# Substitutions in a minibinder against polysialic acid O-acetyltransferase

The target is polysialic acid O-acetyltransferase from Neisseria meningitidis.

Target sequence: MGTHMYSEQGINNTINISTTSLTNATQLTVIGNNNSVYIGNNCKIVSSNIRLKGNNITLFIADDVENMGLVCSLHSDCSLQIQAKTTMGNGEITIAEKGKISIGKDCMLAHGYEIRNTDMHPIYSLENGERINHGKDVIIGNHVWLGRNVTILKGVCIPNNVVVGSHTVLYKSFKEPNCVIAGSPAKIVKENIVWGRKMYHSTMYDDPTLNEFYK

Starting binder sequence: MKIKVYSKKFGEEFEATKEEIREARELFKKYRKGFVEAYKLDPEKYSEEEAFNAFLYFFVLHF

Structure prediction before any mutation:
Amino acid sequence: MGTHMYSEQGINNTINISTTSLTNATQLTVIGNNNSVYIGNNCKIVSSNIRLKGNNITLFIADDVENMGLVCSLHSDCSLQIQAKTTMGNGEITIAEKGKISIGKDCMLAHGYEIRNTDMHPIYSLENGERINHGKDVIIGNHVWLGRNVTILKGVCIPNNVVVGSHTVLYKSFKEPNCVIAGSPAKIVKENIVWGRKMYHSTMYDDPTLNEFYK
Amino acid sequence: MKIKVYSKKFGEEFEATKEEIREARELFKKYRKGFVEAYKLDPEKYSEEEAFNAFLYFFVLHF
């Protein structure tokens, strides 16, 4: 029988996890005030370590999300949204500096991802003393496939139906959907594509989950 | 080089490299309890290697 562990310190925290979802071997830690955790229906959030430390933090996981081995750290005034049917291997998500990361529907994040909206440490200009590397939100669209060991840095936006090749580091946004991004430096290497979960289909027309991409 | 692997749990044959298998073995040590429980890998129905092959299936296919 699977179980999950959570600990809570502080006031006005809300933790709503659907009874239809499994959280076996997951540790959820909420420390601070006015934090919100929502996990929707039929999720499997397994062997993960999720920490909300601070105030006014929101974690939202929609229906039918599956992950294993997520290490997630959220700080004050930050939010994370993961939309329905997204699947994720083991990886890290860090959100600080009052930022937001959103991951769209039906994404496939292979193991080894690192996604953060922050550099975690300041860089100051010697000319005027001002910080030059503030955090910036990360937005991953719908039906995005991240290959193994992909890194998504602050401020990156990925449009819908994009494949990011294994070991790619994204440090800037891309505007073109339906493409493959790969290489060092990252660039579009293929256009007008769609990816699918089914390994043995020879044509996209055999996969009904892709019907919306060719009407 | 890819090696053919069969997952009894998922009823499918798939391929994995020696490197993927080695990486998955290390991660399985860490995540075994949660994975086995959530995916109902009852030791009366699945040997240790069959449970690992189910885990390897997830690792390669990235559910």

Every structure and every effect on binding described here comes from computation, not from experiment.

1. The first candidate, R22K/L61F/H62F, exchanges one basic residue for another in helix 1 and puts two phenyl rings at the end of helix 2. The starting design, which is the current lead, has no reliable placement on the target, so its residues have no assignable contacts. Relative to this lead, the substitutions do not appreciably alter the predicted association. The placement stays uncertain, and they are not kept.

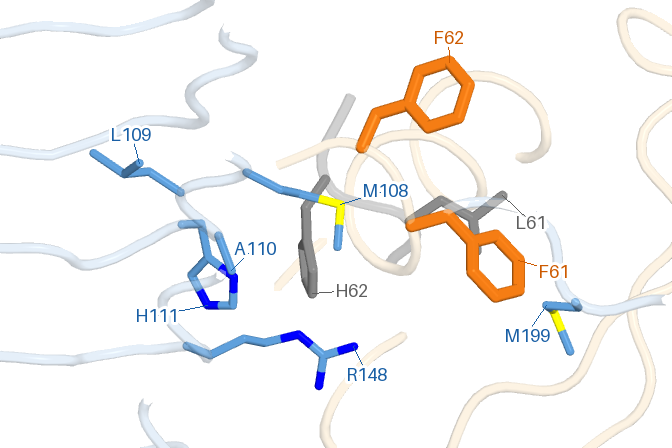
Binder substitutions H62F and L61F with target Met108, His111, Arg148 and Met199, showing old side chains in gray, new ones in orange and target residues in blue. Throughout, dashed lines are the polar contacts of just the one model drawn; only those that persist from model to model count as bonds in the text.

2. L61F/H62F repeats the helix 2 substitutions while leaving binder Arg22 alone. Introduced into the starting design, the pair is a neutral change for predicted binding. These rings are evidently not enough to settle the binder on one site.

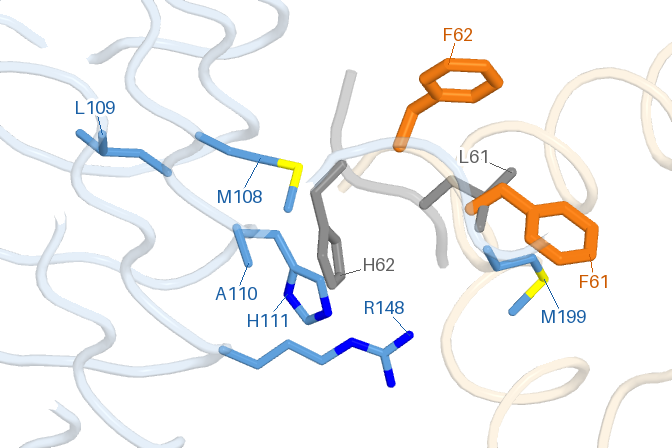
Binder substitutions H62F and L61F with target Met108 to His111, Arg148 and Met199.

3. G34D/F55Y/H62E adds an acid to each helix and a hydroxyl to the ring of binder Phe55, all at positions without known partners. The result is predicted to be a poorer binder than the current lead. No dependable contacts emerge to explain why.

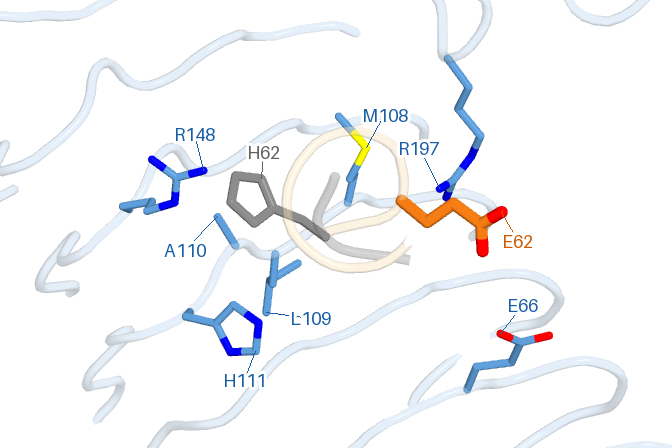
Binder substitution H62E with target Glu66, Met108, His111, Arg148 and Arg197.

4. E20Q/E37Y/Y39K removes two acids from helix 1 and replaces a tyrosine with lysine. After these substitutions, the binder is expected to bind more loosely. The helix becomes more positive, but without a trustworthy pose the loss cannot be traced to charge.

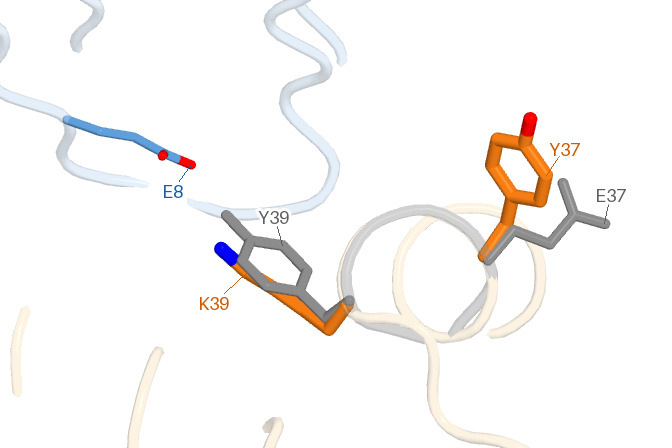
Binder substitutions Y39K and E37Y with target Glu8, the old binder superimposed on the new pose.

5. E13L/E37F/F63Q puts hydrophobic residues in place of acids in strand 2 and helix 1, and makes the terminal side chain polar. Relative to the current lead, it weakens the modelled association. The complex is too uncertain to show which substitution is responsible.

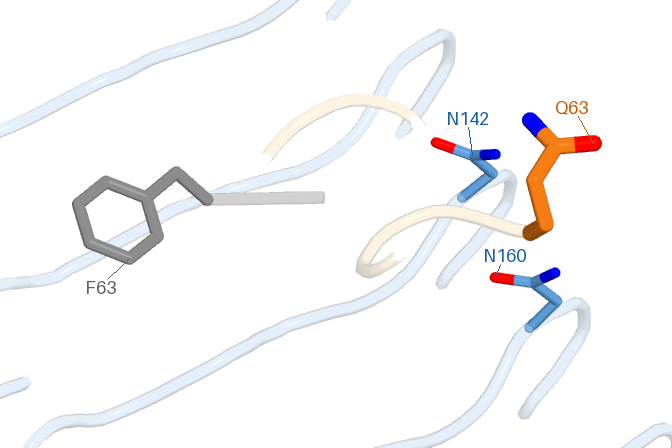
Binder substitution F63Q with target Asn142 and Asn160, the old binder superimposed on the new pose.

6. Y31Q/E37L/F59H trades an aromatic residue in each helix for a more polar one and replaces binder Glu37 with leucine. The combination is roughly neutral for computed binding. It has no well-defined site either, and the starting design remains the lead.

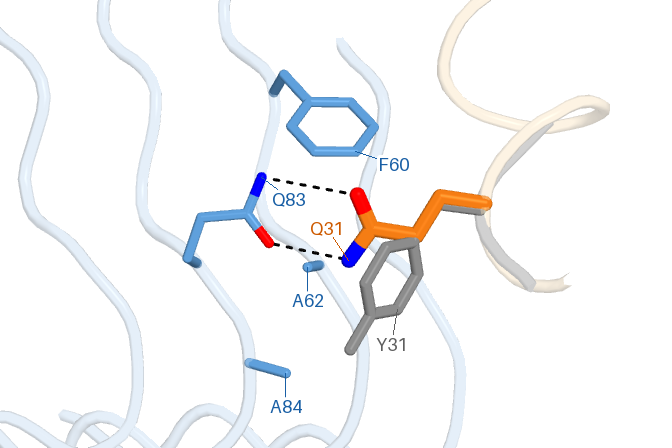
Binder substitution Y31Q with target Phe60, Ala62, Gln83 and Ala84, the old binder overlaid on the new pose.

7. E23W/Y31Q pairs the same glutamine with a bulky tryptophan in place of binder Glu23, also in helix 1. This makes the design a poorer predicted binder than the current lead. Since Y31Q also appears in a neutral candidate, suspicion falls on the tryptophan, although neither substitution is tested alone.

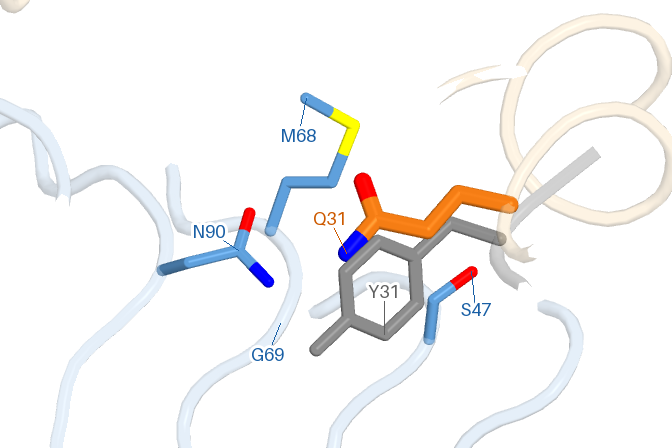
Binder substitution Y31Q with target Ser47, Met68, Gly69 and Asn90.

8. Y31H/A38M/Y39K replaces both tyrosines of helix 1 and lengthens the small side chain of binder Ala38. The binder is then expected to bind more loosely, and its placement remains unresolved. Both candidates containing Y39K lose ground, which hints, without proof, that lysine suits this position poorly.

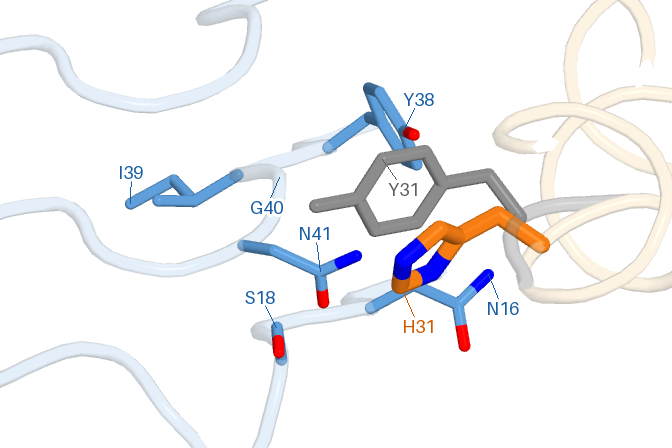
Binder substitution Y31H with target Asn16, Ser18, Tyr38 and Asn41, the old binder overlaid on the new pose.

9. F58Y/F59Y/H62Y installs three tyrosines in helix 2, keeping each position aromatic while adding hydroxyl groups. The predicted association is essentially that of the current lead. The added capacity for hydrogen bonding brings no definite pose, and the substitutions are dropped.

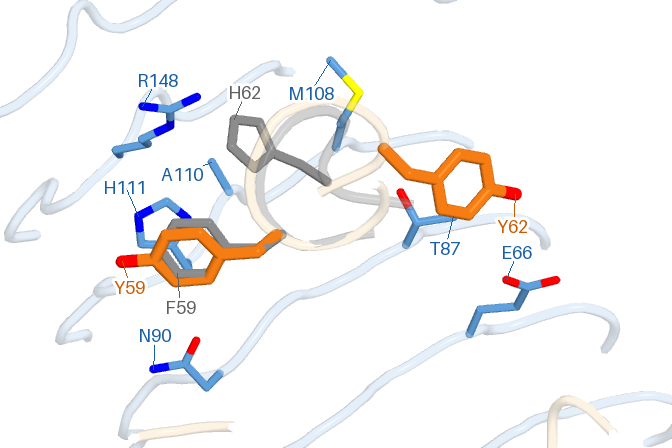
Binder substitutions H62Y and F59Y with target Glu66, Thr87, Met108, His111 and Arg148.

10. Y31F/F58K/L61F removes a hydroxyl from helix 1 and places a positive charge and a phenyl ring in helix 2. None of the old residues has an established partner. Introduced into the starting design, the set is a large improvement for predicted binding and becomes the current lead. The binder now takes a defined position. Its Phe31 rests against target Ser47, Met68, Gly69 and Asn90, its Lys58 forms a salt bridge with target Glu66, and its Phe61 lies against target Met199. A charge pair plausibly helps specify an orientation in a way that hydrophobic surface alone does not, but this comparison cannot divide the credit.

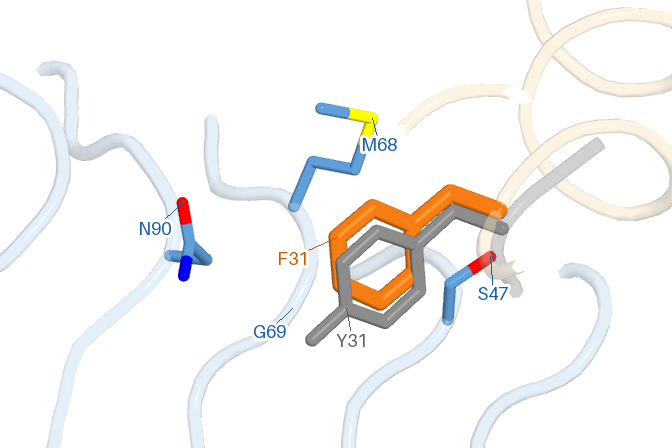
Binder substitution Y31F with target Ser47, Met68, Gly69 and Asn90.

11. E20Y/L27H/K33S alters helix 1. In the lead, binder Glu20 lies against target Arg148 and forms a salt bridge with it, binder Leu27 grazes target Asn90, and binder Lys33 has no lasting contact. The substitutions make the design a far poorer predicted binder, and the defined pose disappears. Tyrosine cannot supply the negative charge that complements the arginine, which is one likely cause, though the other two changes may contribute.

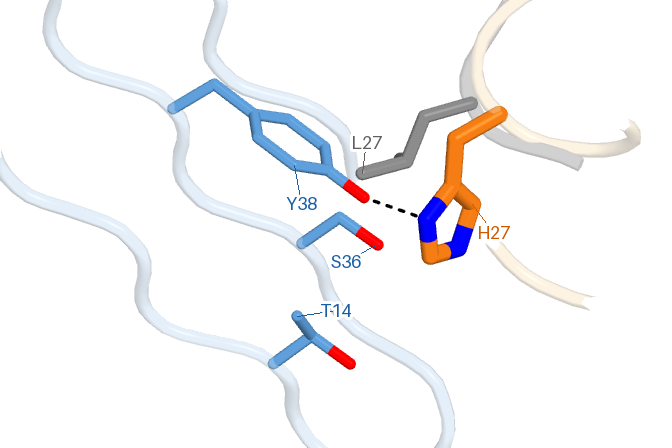
Binder substitution L27H with target Thr14, Ser36 and Tyr38, the old binder superimposed on the new pose.

12. K33P/K45D/K58Y replaces three binder lysines. Lys33 in helix 1 and Lys45 in a loop have no regular partner, whereas Lys58 pairs with target Glu66. After these substitutions, the binder is expected to bind far more loosely and can no longer be placed reliably. Two explanations are reasonable: tyrosine forfeits the salt bridge, and proline, which lacks a backbone amide hydrogen, may distort helix 1.

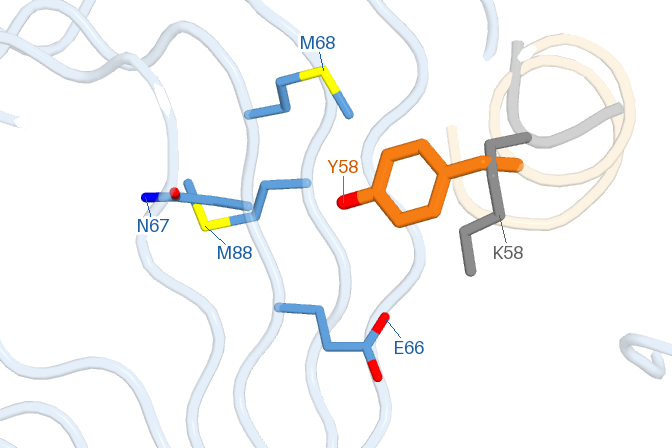
Binder substitution K58Y with target Glu66, Asn67, Met68 and Met88.

13. G34I/F35I/F59Y changes residues facing the target from both helices. Binder Gly34 lightly brushes target Asn24, Ala25, Val46 and Ser47, while binder Phe35 and Phe59 rest on target Met68 and His111, respectively. Relative to the current lead, the set greatly weakens the modelled association, leaving no dependable pose. Glycine may permit a close approach that branched isoleucine obstructs, although altered packing at either aromatic position could also matter.

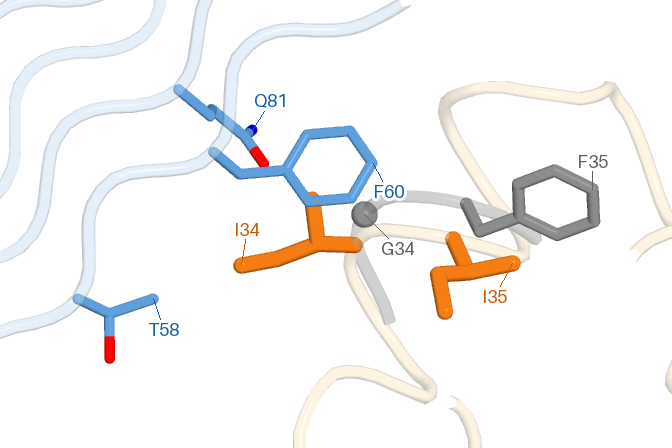
Binder substitutions G34I and F35I with target Thr58, Phe60 and Gln81, the old binder overlaid on the new pose.

14. F31Y/H62F restores the original tyrosine where binder Phe31 meets the target patch around Met68, and replaces binder His62, which contacts target Met108, Ala110 and Trp145. The pair is an improvement for predicted binding and is carried forward. Binder Tyr31 keeps the same partners, while Phe62 lies against target Thr87 and Arg197 and makes a backbone hydrogen bond to that threonine. Elsewhere, binder Glu12 gains a salt bridge and Tyr57 a hydrogen bond to target Lys198, and binder Leu27 settles against target His111. The changed contacts suggest position 62 as the source of the gain, without isolating it. This new lead also differs from candidate 2 only by F58K, so with Phe61 and Phe62 present, binder Lys58 separates an unplaced design from a much better predicted one.

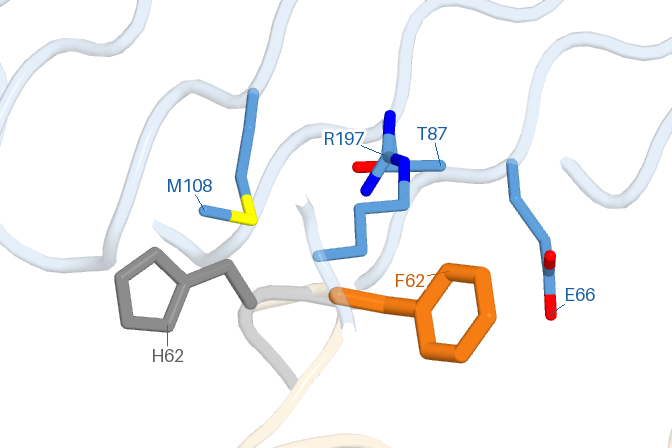
Binder substitution H62F with target Glu66, Thr87, Met108 and Arg197, the old binder superimposed on the new pose.

15. E12V/G34W/F62Y replaces the acid paired with target Lys198, the glycine close to target Asn24 and Val46, and the ring against target Thr87 and Arg197. The candidate is predicted to be a far poorer binder than the current lead, with no clear placement. As in candidate 13, a large residue at binder position 34 accompanies loss of the pose, which supports crowding as a cause. The missing charge and the added hydroxyl remain possible contributors.

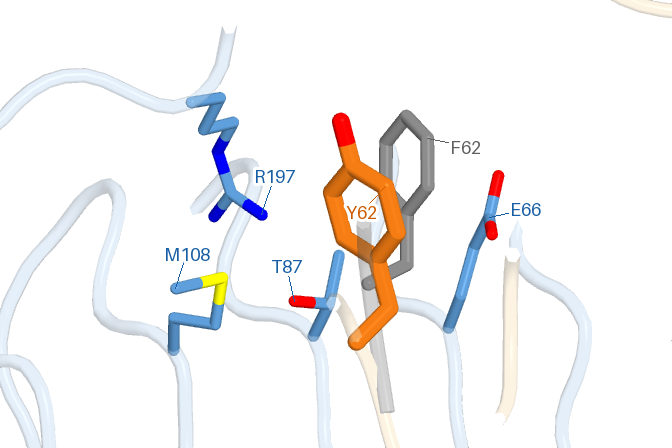
Binder substitution F62Y with target Glu66, Thr87, Met108 and Arg197.

16. E19R/E20D/E26K reverses two charges in helix 1, at positions with no persistent target contact, and shortens the acid paired with target Arg148. The binder is then expected to bind slightly more tightly, and it becomes the current lead. Its Asp20 preserves the salt bridge, while Arg19 and Lys26 find no steady partners. Binder Glu23 gains a hydrogen bond to target His111, and binder Phe63 now touches target Asn67. The small gain may reflect a subtle shift in fit or the altered overall charge, and no single substitution can claim it.

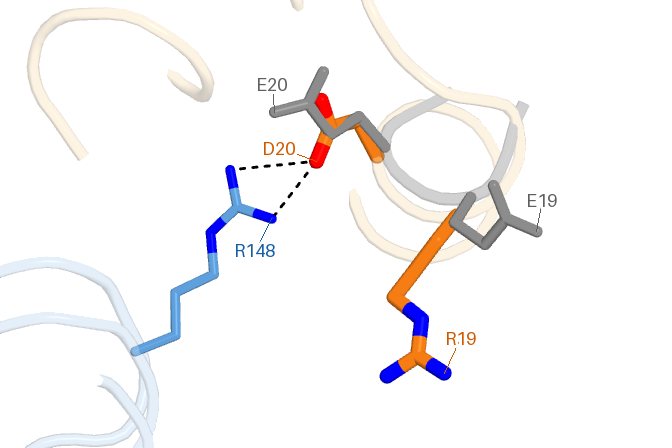
Binder substitutions E20D and E19R with target Arg148.

17. F61Q/F62H/F63Y changes the three terminal phenylalanines. Binder Phe61 lies against target Arg197 and Lys198, and binder Phe62 against target Thr87 and Arg197, with backbone hydrogen bonds to Arg197 and Thr87, respectively. Binder Phe63 nestles among target Glu66, Asn67, Met68, Met88 and Gly89, and shares a main-chain hydrogen bond with target His111. The substitutions greatly weaken the predicted association. Binder Gln61 only skims the surface, His62 keeps target Thr87 but loses Arg197, and Tyr63 retains only target Met68, Met88 and Gly89. Binder Glu12, Glu23 and Ala38 lose their respective contacts with target Lys198, His111 and Val46, and binder Arg19 comes near the like charge of target Arg148. The phenyl rings probably fit the methionines and the aliphatic stems of the basic residues better than polar replacements do, helping to seat the whole binder.

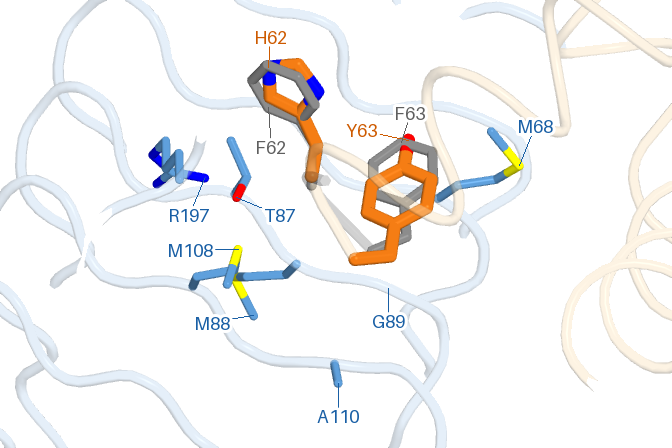
Binder substitutions F63Y and F62H with target Met68, Thr87, Met88, Gly89 and Arg197.

18. E12V/K18L/D20E removes the strand 2 acid paired with target Lys198, replaces a helix 1 lysine that has no regular contact, and lengthens the acid paired with target Arg148. The set is a neutral change for predicted binding and is not kept. Binder Glu20 maintains the salt bridge and also lies against the arginine, while Val12 and Leu18 make no lasting contact. The hydrogen bonds from binder Glu23, Tyr57 and Phe61 are lost. These bonds and the bridge to target Lys198 therefore seem dispensable, unless the new packing offsets their loss. E12V also becomes a less likely cause of the decline in candidate 15.

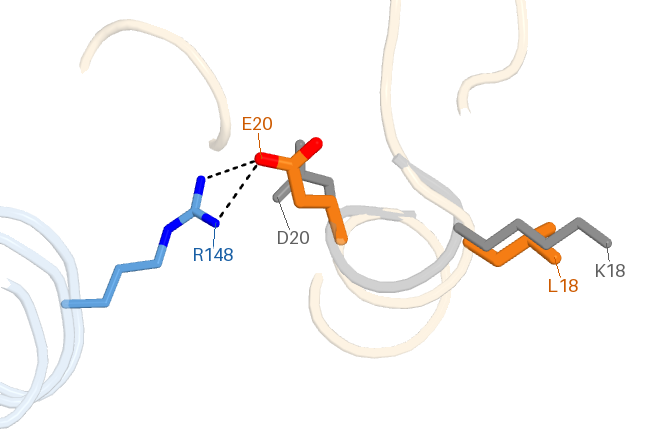
Binder substitutions D20E and K18L with target Arg148.

The best design overall is candidate 16, which differs from the start by E19R/E20D/E26K/F58K/L61F/H62F. It is predicted to bind far better than the starting design, and its interface is modelled with moderate confidence.

Final binder sequence: MKIKVYSKKFGEEFEATKRDIREARKLFKKYRKGFVEAYKLDPEKYSEEEAFNAFLYKFVFFF

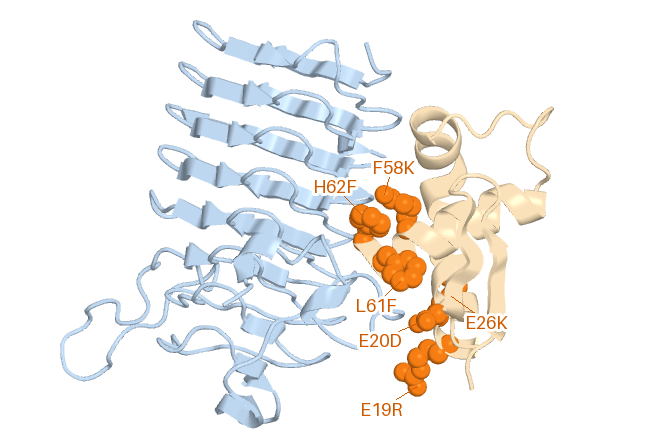
The whole final complex, with the target in pale blue, the binder in pale orange and the side chains that differ from the start as orange spheres.

Against this target, the predictions favor aromatic packing supported by complementary charges. The best-supported choice is lysine at binder position 58, opposite target Glu66. They also favor an acid at position 20, opposite target Arg148, where either aspartate or glutamate serves. Phenylalanines at binder positions 61 to 63 are preferred as a group, covering the target surface from Met68 and Met88 to Arg197 and Lys198. Tyrosine or phenylalanine at position 31 joins binder Phe35 on target Met68, and binder Phe59 covers target His111 and Arg148. Further along helix 1, binder Glu37 and Ala38 meet target Asn24, while binder Tyr39 rests on target Lys44 and hydrogen bonds to Glu66.

The predictions disfavor bulk in place of binder Gly34, proline within helix 1, loss of the charge at position 20 or 58, and more polar replacements for the terminal phenylalanines. Each of these cautions is inferred from substitutions made in combination.